User: The target is a thioredoxin domain-containing protein from Comamonadaceae: MANASAIEPTVRVVCLCASWCGVCRDFVSQYQETMRATPSVVFDWYDIEDDVERLGDVDVESFPCILIGVQGEPVFFGPITPNRGSLELLIQRAPNMTPLPQSQVDRDRLETILRIK

The starting binder is a nanobody, numbered sequentially along its chain: QVQLQESGGGLVQAGDSLRLSCAASGRTSSIRAMGWFRQAPGKEREFVAASASNAYYADSVKGRFTISRNNAKNTVYLQMNSLKPEDTAVYYCVAKVSRKGFRLGRERGWDYWGQGTQVTVSS

Predicted starting complex, target first:
Amino acid sequence: MANASAIEPTVRVVCLCASWCGVCRDFVSQYQETMRATPSVVFDWYDIEDDVERLGDVDVESFPCILIGVQGEPVFFGPITPNRGSLELLIQRAPNMTPLPQSQVDRDRLETILRIK
Amino acid sequence: QVQLQESGGGLVQAGDSLRLSCAASGRTSSIRAMGWFRQAPGKEREFVAASASNAYYADSVKGRFTISRNNAKNTVYLQMNSLKPEDTAVYYCVAKVSRKGFRLGRERGWDYWGQGTQVTVSS
């Protein structure tokens, strides 16, 4: 009988937002609901102004901006529709997504963000 | 749809104070943040301060400049103390209405710019 201790893929979701953005403030509850509904996924929320020491020089085009990593590899980085359904669908797809290419602008920064403790 | 008008610039001596004002008009209910950039002769525009949910400052002005905002008047103020010749610049008021994700210190995230007001600090 096979040992059930095999490592499972770790999915990590990071939301990049700013408190000065109303869409971000409105999204907090949807994000929290998604987190409670998906306890196997690691969730983080960072403010691009207040968390600059942890994030470094990262720019996003629009809020809310989601970064998803699978076993530390970034598979998604970009804005989403700010509701639970959109986020859940993206999380469900993540294990089957191709990692972002090595030519991705700021890829090293995205990897660093996925490793923040 | 937002117009910004700066005032309060002038010629002062090192160590003096100045208070800049910027009044916003038009569709001011959509303003998410207001702030200040400056441009010294021969240099690129640089961030000075922004007022949003918090106040944010460039390192070169922390402790000397204070940004404040009167939302009822749609006006932002920059109190500039202990002025140095290096503070000589045209100061631009800026406003953000969009949800663009650029940090407040990046000029490309700001939607509206005033005409600028000259501040000259002589030694």

Where do they meet?

Model: The site comprises target loop residues Ser19 to Cys21, Ile48, Glu49 and Asp57 to Phe63, plus helical Val23, Arg25 and Val52. All structures and outcomes here are computed, not measured. Each design is compared with the template, the best sequence so far.

User: Binder Tyr56, in CDR2, rests against target Glu49. What does Tyr56 to Gln do?

Model: Predicted affinity is lower. No reliable binding arrangement emerges, so it is only an inference that the ring's broad surface is missed.

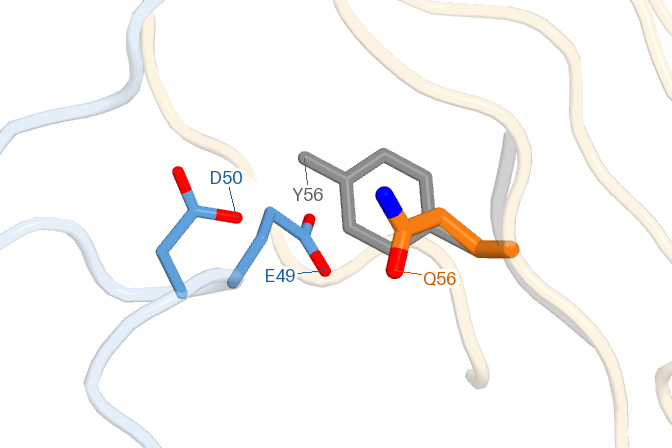
Tyr56 to Gln, overlaid on the template's pose near target Glu49 and Asp50, with the old side chain gray, the new orange and target residues blue. In every panel, a dashed line is a polar contact in that particular model; only those that persist from model to model count as bonds in the text.

User: In CDR1, binder Arg32 only grazes target Trp20, Cys21 and Gly22. What about Arg32 to Ile?

Model: It outperforms in silico and becomes the template. Ile32 packs against target Trp20, as binder Tyr56 now does, although a few polar contacts from CDR3 disappear. A compact hydrophobic group probably suits the indole better than a long, charged one.

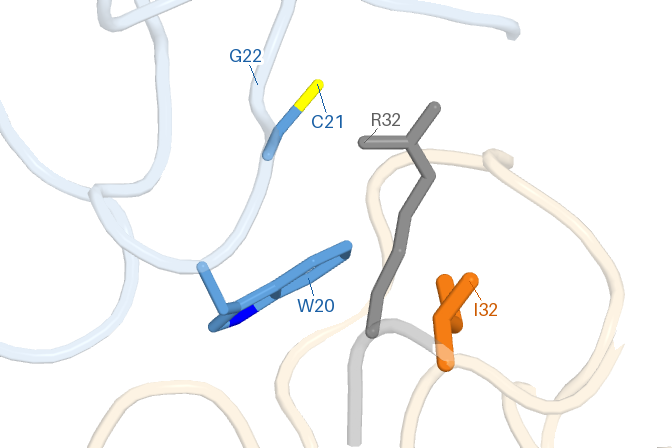
Arg32 to Ile beside target Trp20, Cys21 and Gly22.

User: Binder Arg103, in CDR3, lies against target Ile48, Glu49 and Val52 and forms a salt bridge with Asp57. And Arg103 to Ile?

Model: This is expected to be a much weaker binder, with no dependable pose. Isoleucine is hydrophobic but lacks arginine's reach and charge, which may both matter.

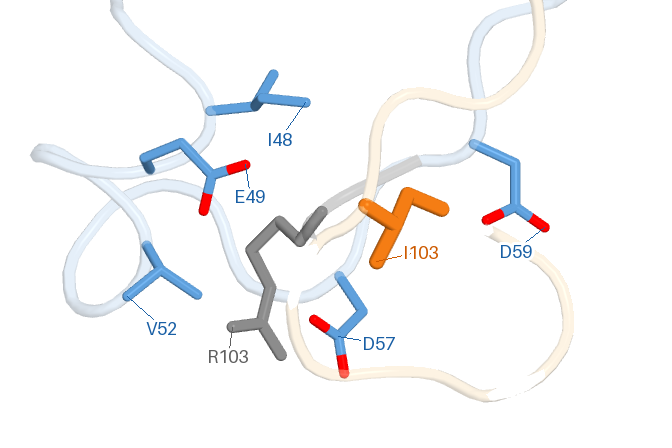
Arg103 to Ile, overlaid on the template's pose near target Ile48, Glu49, Val52 and Asp57.

User: How does a polar replacement there, Arg103 to Asn, fare?

Model: It also underperforms badly in silico, and its placement is uncertain. A short, neutral amide presumably replaces neither the packing nor the salt bridge.

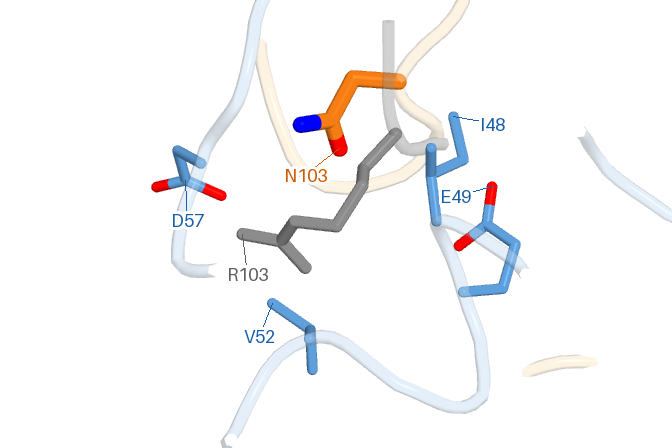
Arg103 to Asn, overlaid on the template's pose near target Ile48, Glu49, Val52 and Asp57.

User: Binder Leu104 touches target Trp20 and Glu49, and its backbone hydrogen-bonds to Glu49. What follows from Leu104 to His?

Model: The replacement is predicted to destabilize the complex greatly, leaving no trustworthy pose. A flat, polar imidazole may fit beside the tryptophan less well than leucine.

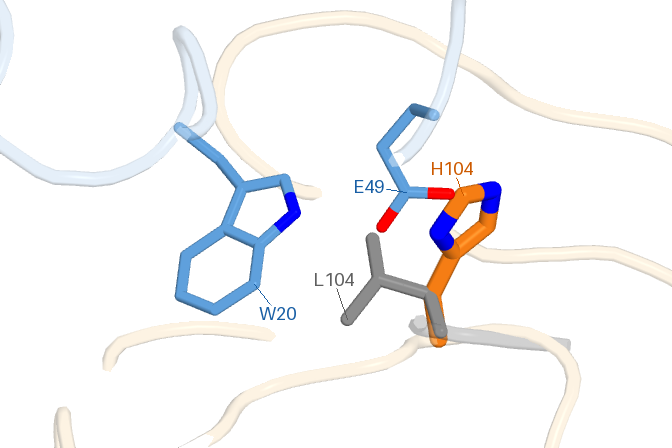
Leu104 to His, overlaid on the template's pose near target Trp20 and Glu49.

User: Binder Phe102, also in CDR3, leans on target Asp59. What about Phe102 to Tyr?

Model: Predicted affinity is essentially unchanged, so the template stays. Tyrosine keeps that contact, and binder Arg99 picks up target Cys21 and Val23, but the hydroxyl seems to add little.

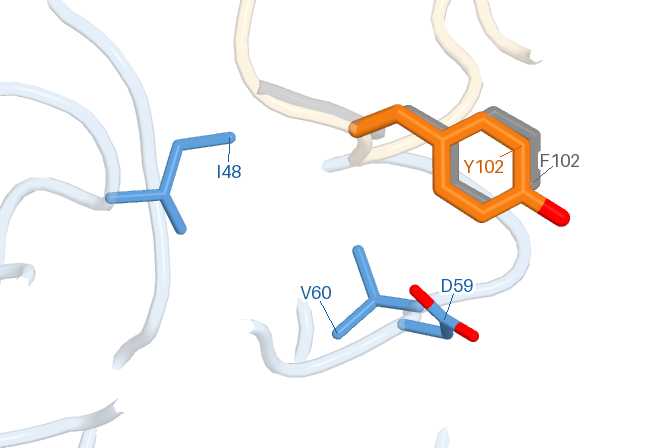
Phe102 to Tyr beside target Ile48, Asp59 and Val60.

User: Binder Gly101 makes a main-chain hydrogen bond with the backbone of target Val60. What does Gly101 to His do?

Model: Predicted affinity is far lower, and no convincing pose is found. Such close backbone pairing may depend on glycine's small size or flexibility.

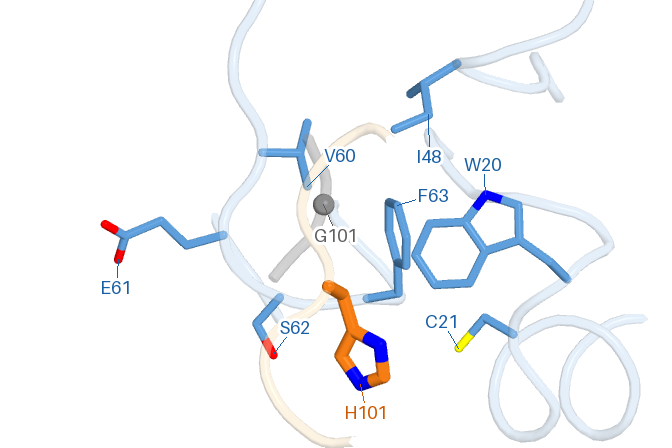
Gly101 to His, overlaid near target Trp20, Ile48 and Val60 to Phe63.

User: And a hydrophobic replacement at that backbone contact, Gly101 to Ile?

Model: Again a much weaker binder is expected, without a reliable pose. Branching next to the backbone could restrict the loop's shape.

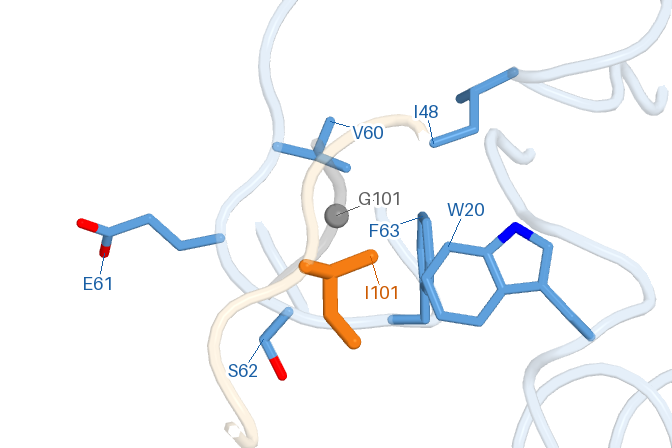
Gly101 to Ile, overlaid near target Trp20, Ile48 and Val60 to Phe63.

User: Binder Tyr56 now touches both target Trp20 and Glu49. How about Tyr56 to Thr?

Model: It underperforms by a wide margin in silico. Thr56 makes no consistent target contact, and a regained salt bridge from binder Arg106 to target Asp57 does not compensate. Together with glutamine, this suggests the position needs a large ring.

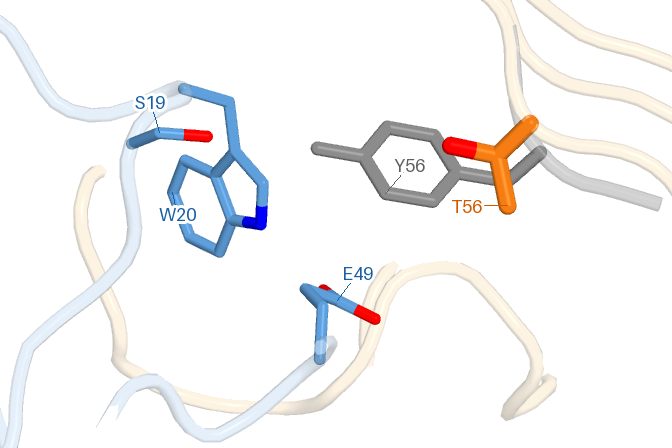
Tyr56 to Thr near target Ser19, Trp20 and Glu49.

User: In the template's CDR2, Ser53 just brushes target Ser19, Trp20 and Arg25. What happens with Ser53 to Asn?

Model: The replacement is predicted to stabilize the complex and is carried forward. Asn53 hydrogen-bonds to target Ser19 and the backbones of Ser19 and Trp20, and packs against Trp20. The longer amide probably reaches partners that serine cannot hold. Binder Arg99 also gains target Cys21 and Val23, and Arg106 pairs with target Asp57.

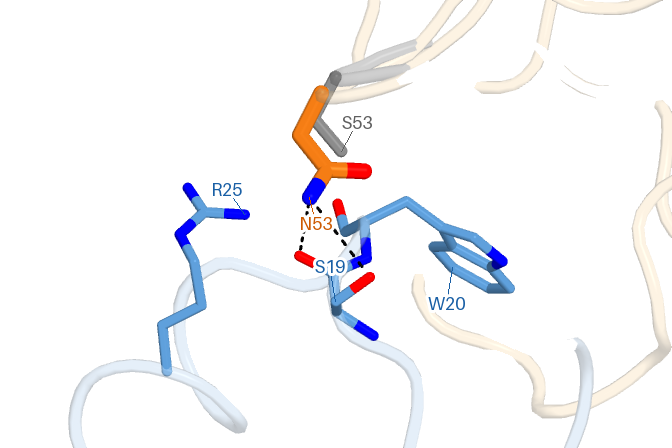
Ser53 to Asn beside target Ser19, Trp20 and Arg25.

User: Binder Phe102 still rests on target Asp59. What about Phe102 to Val?

Model: Predicted affinity is higher, making this the template. Val102 keeps the contact, while binder Arg106 loses its bridge to target Asp57. The contacts do not explain the gain, though the ring appears dispensable.

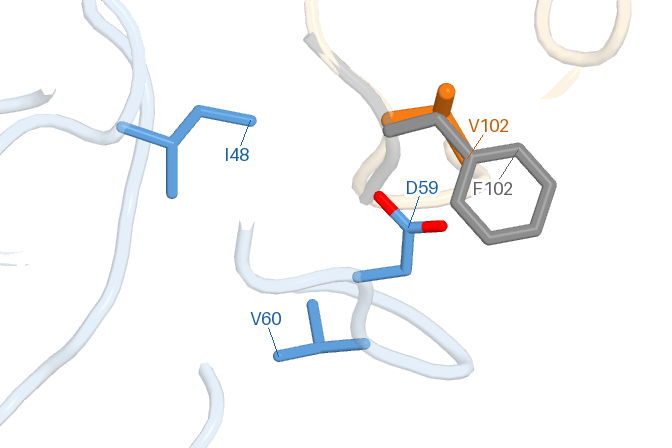
Phe102 to Val beside target Ile48, Asp59 and Val60.

User: Binder Ala52, in CDR2, makes only slight contact with target Trp20. What does Ala52 to Tyr do?

Model: It is expected to bind far more weakly, and no credible pose emerges. There may be no room for a ring so close to the target loop.

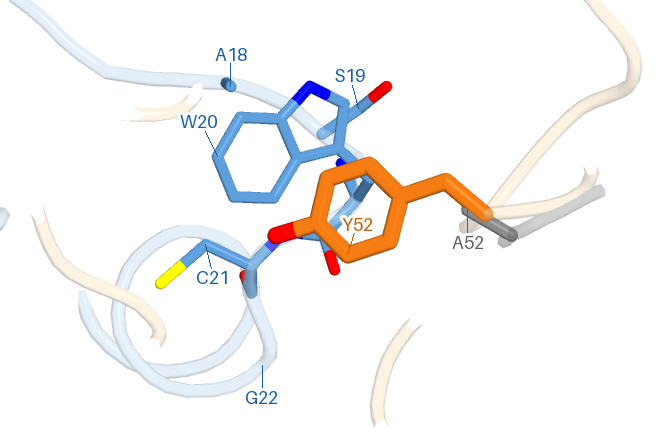
Ala52 to Tyr, overlaid on the template's pose near target Ala18 to Gly22.

User: Binder Arg108, in CDR3, packs against target Asp59 and forms a salt bridge with it. And Arg108 to Lys?

Model: It performs about equally in silico and is not adopted. Lysine preserves both interactions, presumably because it is also long and positive. Binder Ile32 loses target Trp20 and Arg99 loses target Cys21, at no evident cost.

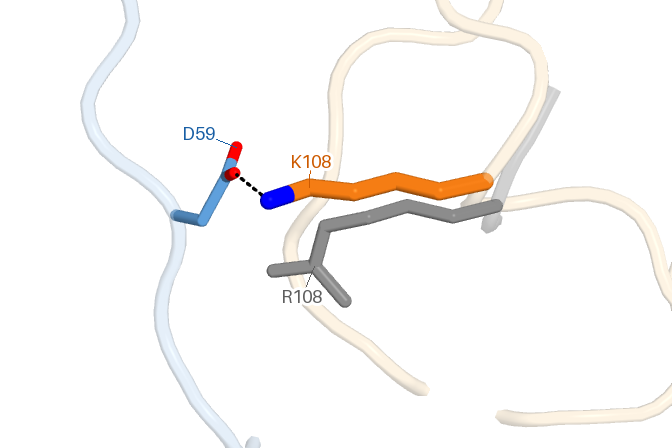
Arg108 to Lys beside target Asp59.

User: Binder Arg99, in the same loop, lies against target Cys21 and Val23. How does Arg99 to Tyr compare?

Model: Predicted affinity holds about level, and the template stands. Tyr99 touches only Cys21, suggesting that neither the charge nor the Val23 contact is essential.

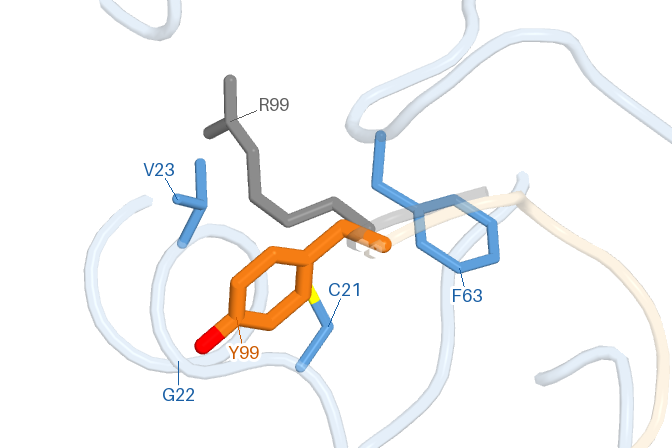
Arg99 to Tyr near target Cys21, Gly22, Val23 and Phe63.

User: Binder Arg103 still spans target Ile48, Glu49, Val52 and Asp57. What about Arg103 to Trp?

Model: This is predicted to destabilize the complex. Trp103 packs against target Glu49 and Val52 and hydrogen-bonds to Glu49, but gives up Ile48 and the salt bridge. Binder Arg106 and Arg108 pair with target Asp57 instead, and the binder's own Asp59 approaches the like-charged target Glu53. Bulk seems to recover part of arginine's role, which isoleucine and asparagine cannot.

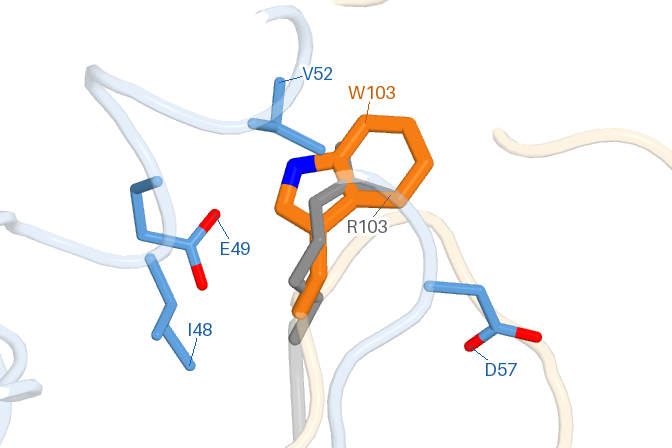
Arg103 to Trp beside target Ile48, Glu49, Val52 and Asp57.

User: Binder Gly101 remains paired with the backbone of target Val60. What comes of Gly101 to Met?

Model: It underperforms heavily in silico. Met101 keeps the backbone bond and reaches target Leu16, Ile48, Val60, Phe63 and Cys65, but binder Val102 and Arg106 lose target Asp59, with Arg106 pairing with target Asp57. More contacts need not help: all three replacements suggest that a side chain here disturbs the loop's fit.

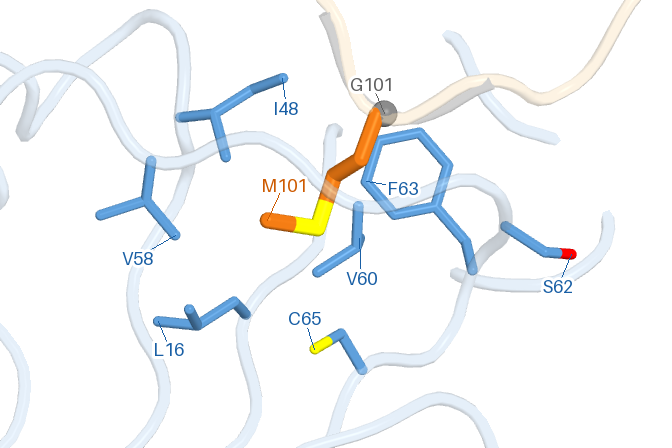
Gly101 to Met among target Leu16, Ile48, Val60, Phe63 and Cys65.

User: Binder Arg108 has its packing and salt bridge with target Asp59. What does Arg108 to His do?

Model: The complex is predicted to be about as stable, so the template is kept. His108 hydrogen-bonds to target Asp59, suggesting a polar partner suffices. Elsewhere, binder Arg106 gains target Asp57, while Asn53 and Tyr56 each lose a hydrogen bond.

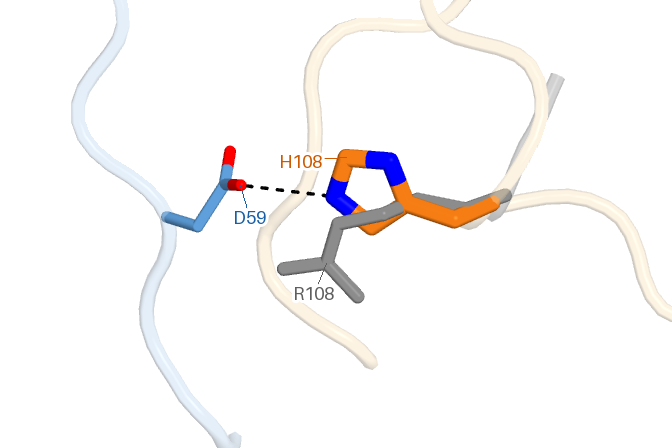
Arg108 to His beside target Asp59.

User: Which design is best overall?

Model: The one combining Arg32 to Ile, Ser53 to Asn and Phe102 to Val. Its predicted affinity is far higher than the starting nanobody's, and its interface is modelled with confidence.

Its sequence is: QVQLQESGGGLVQAGDSLRLSCAASGRTSSIIAMGWFRQAPGKEREFVAASANNAYYADSVKGRFTISRNNAKNTVYLQMNSLKPEDTAVYYCVAKVSRKGVRLGRERGWDYWGQGTQVTVSS

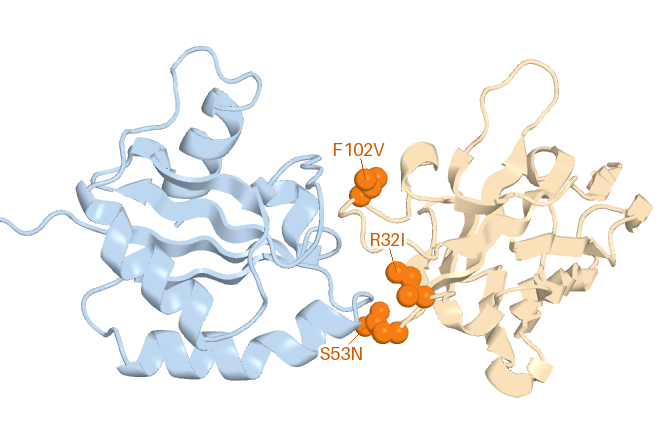
The final complex, with the target pale blue, the binder pale orange and side chains that differ from the start as orange spheres.

User: What does this target want from a binder?

Model: The predictions favor surrounding target Trp20 with hydrophobic and aromatic surface from binder Ile32, Tyr56 and Leu104, while the amide of Asn53 hydrogen-bonds to the neighboring target loop. In CDR3, they favor Gly101 against the backbone of target Val60, a compact valine at 102, and the long, positive Arg103 reaching across target Ile48, Glu49 and Val52 to Asp57. Binder position 99 tolerates tyrosine, and 108 accepts lysine or histidine facing target Asp59.

They argue against adding a side chain at binder position 101, a large ring at 52, smaller polar residues at 56, histidine at 104, or neutral replacements at 103.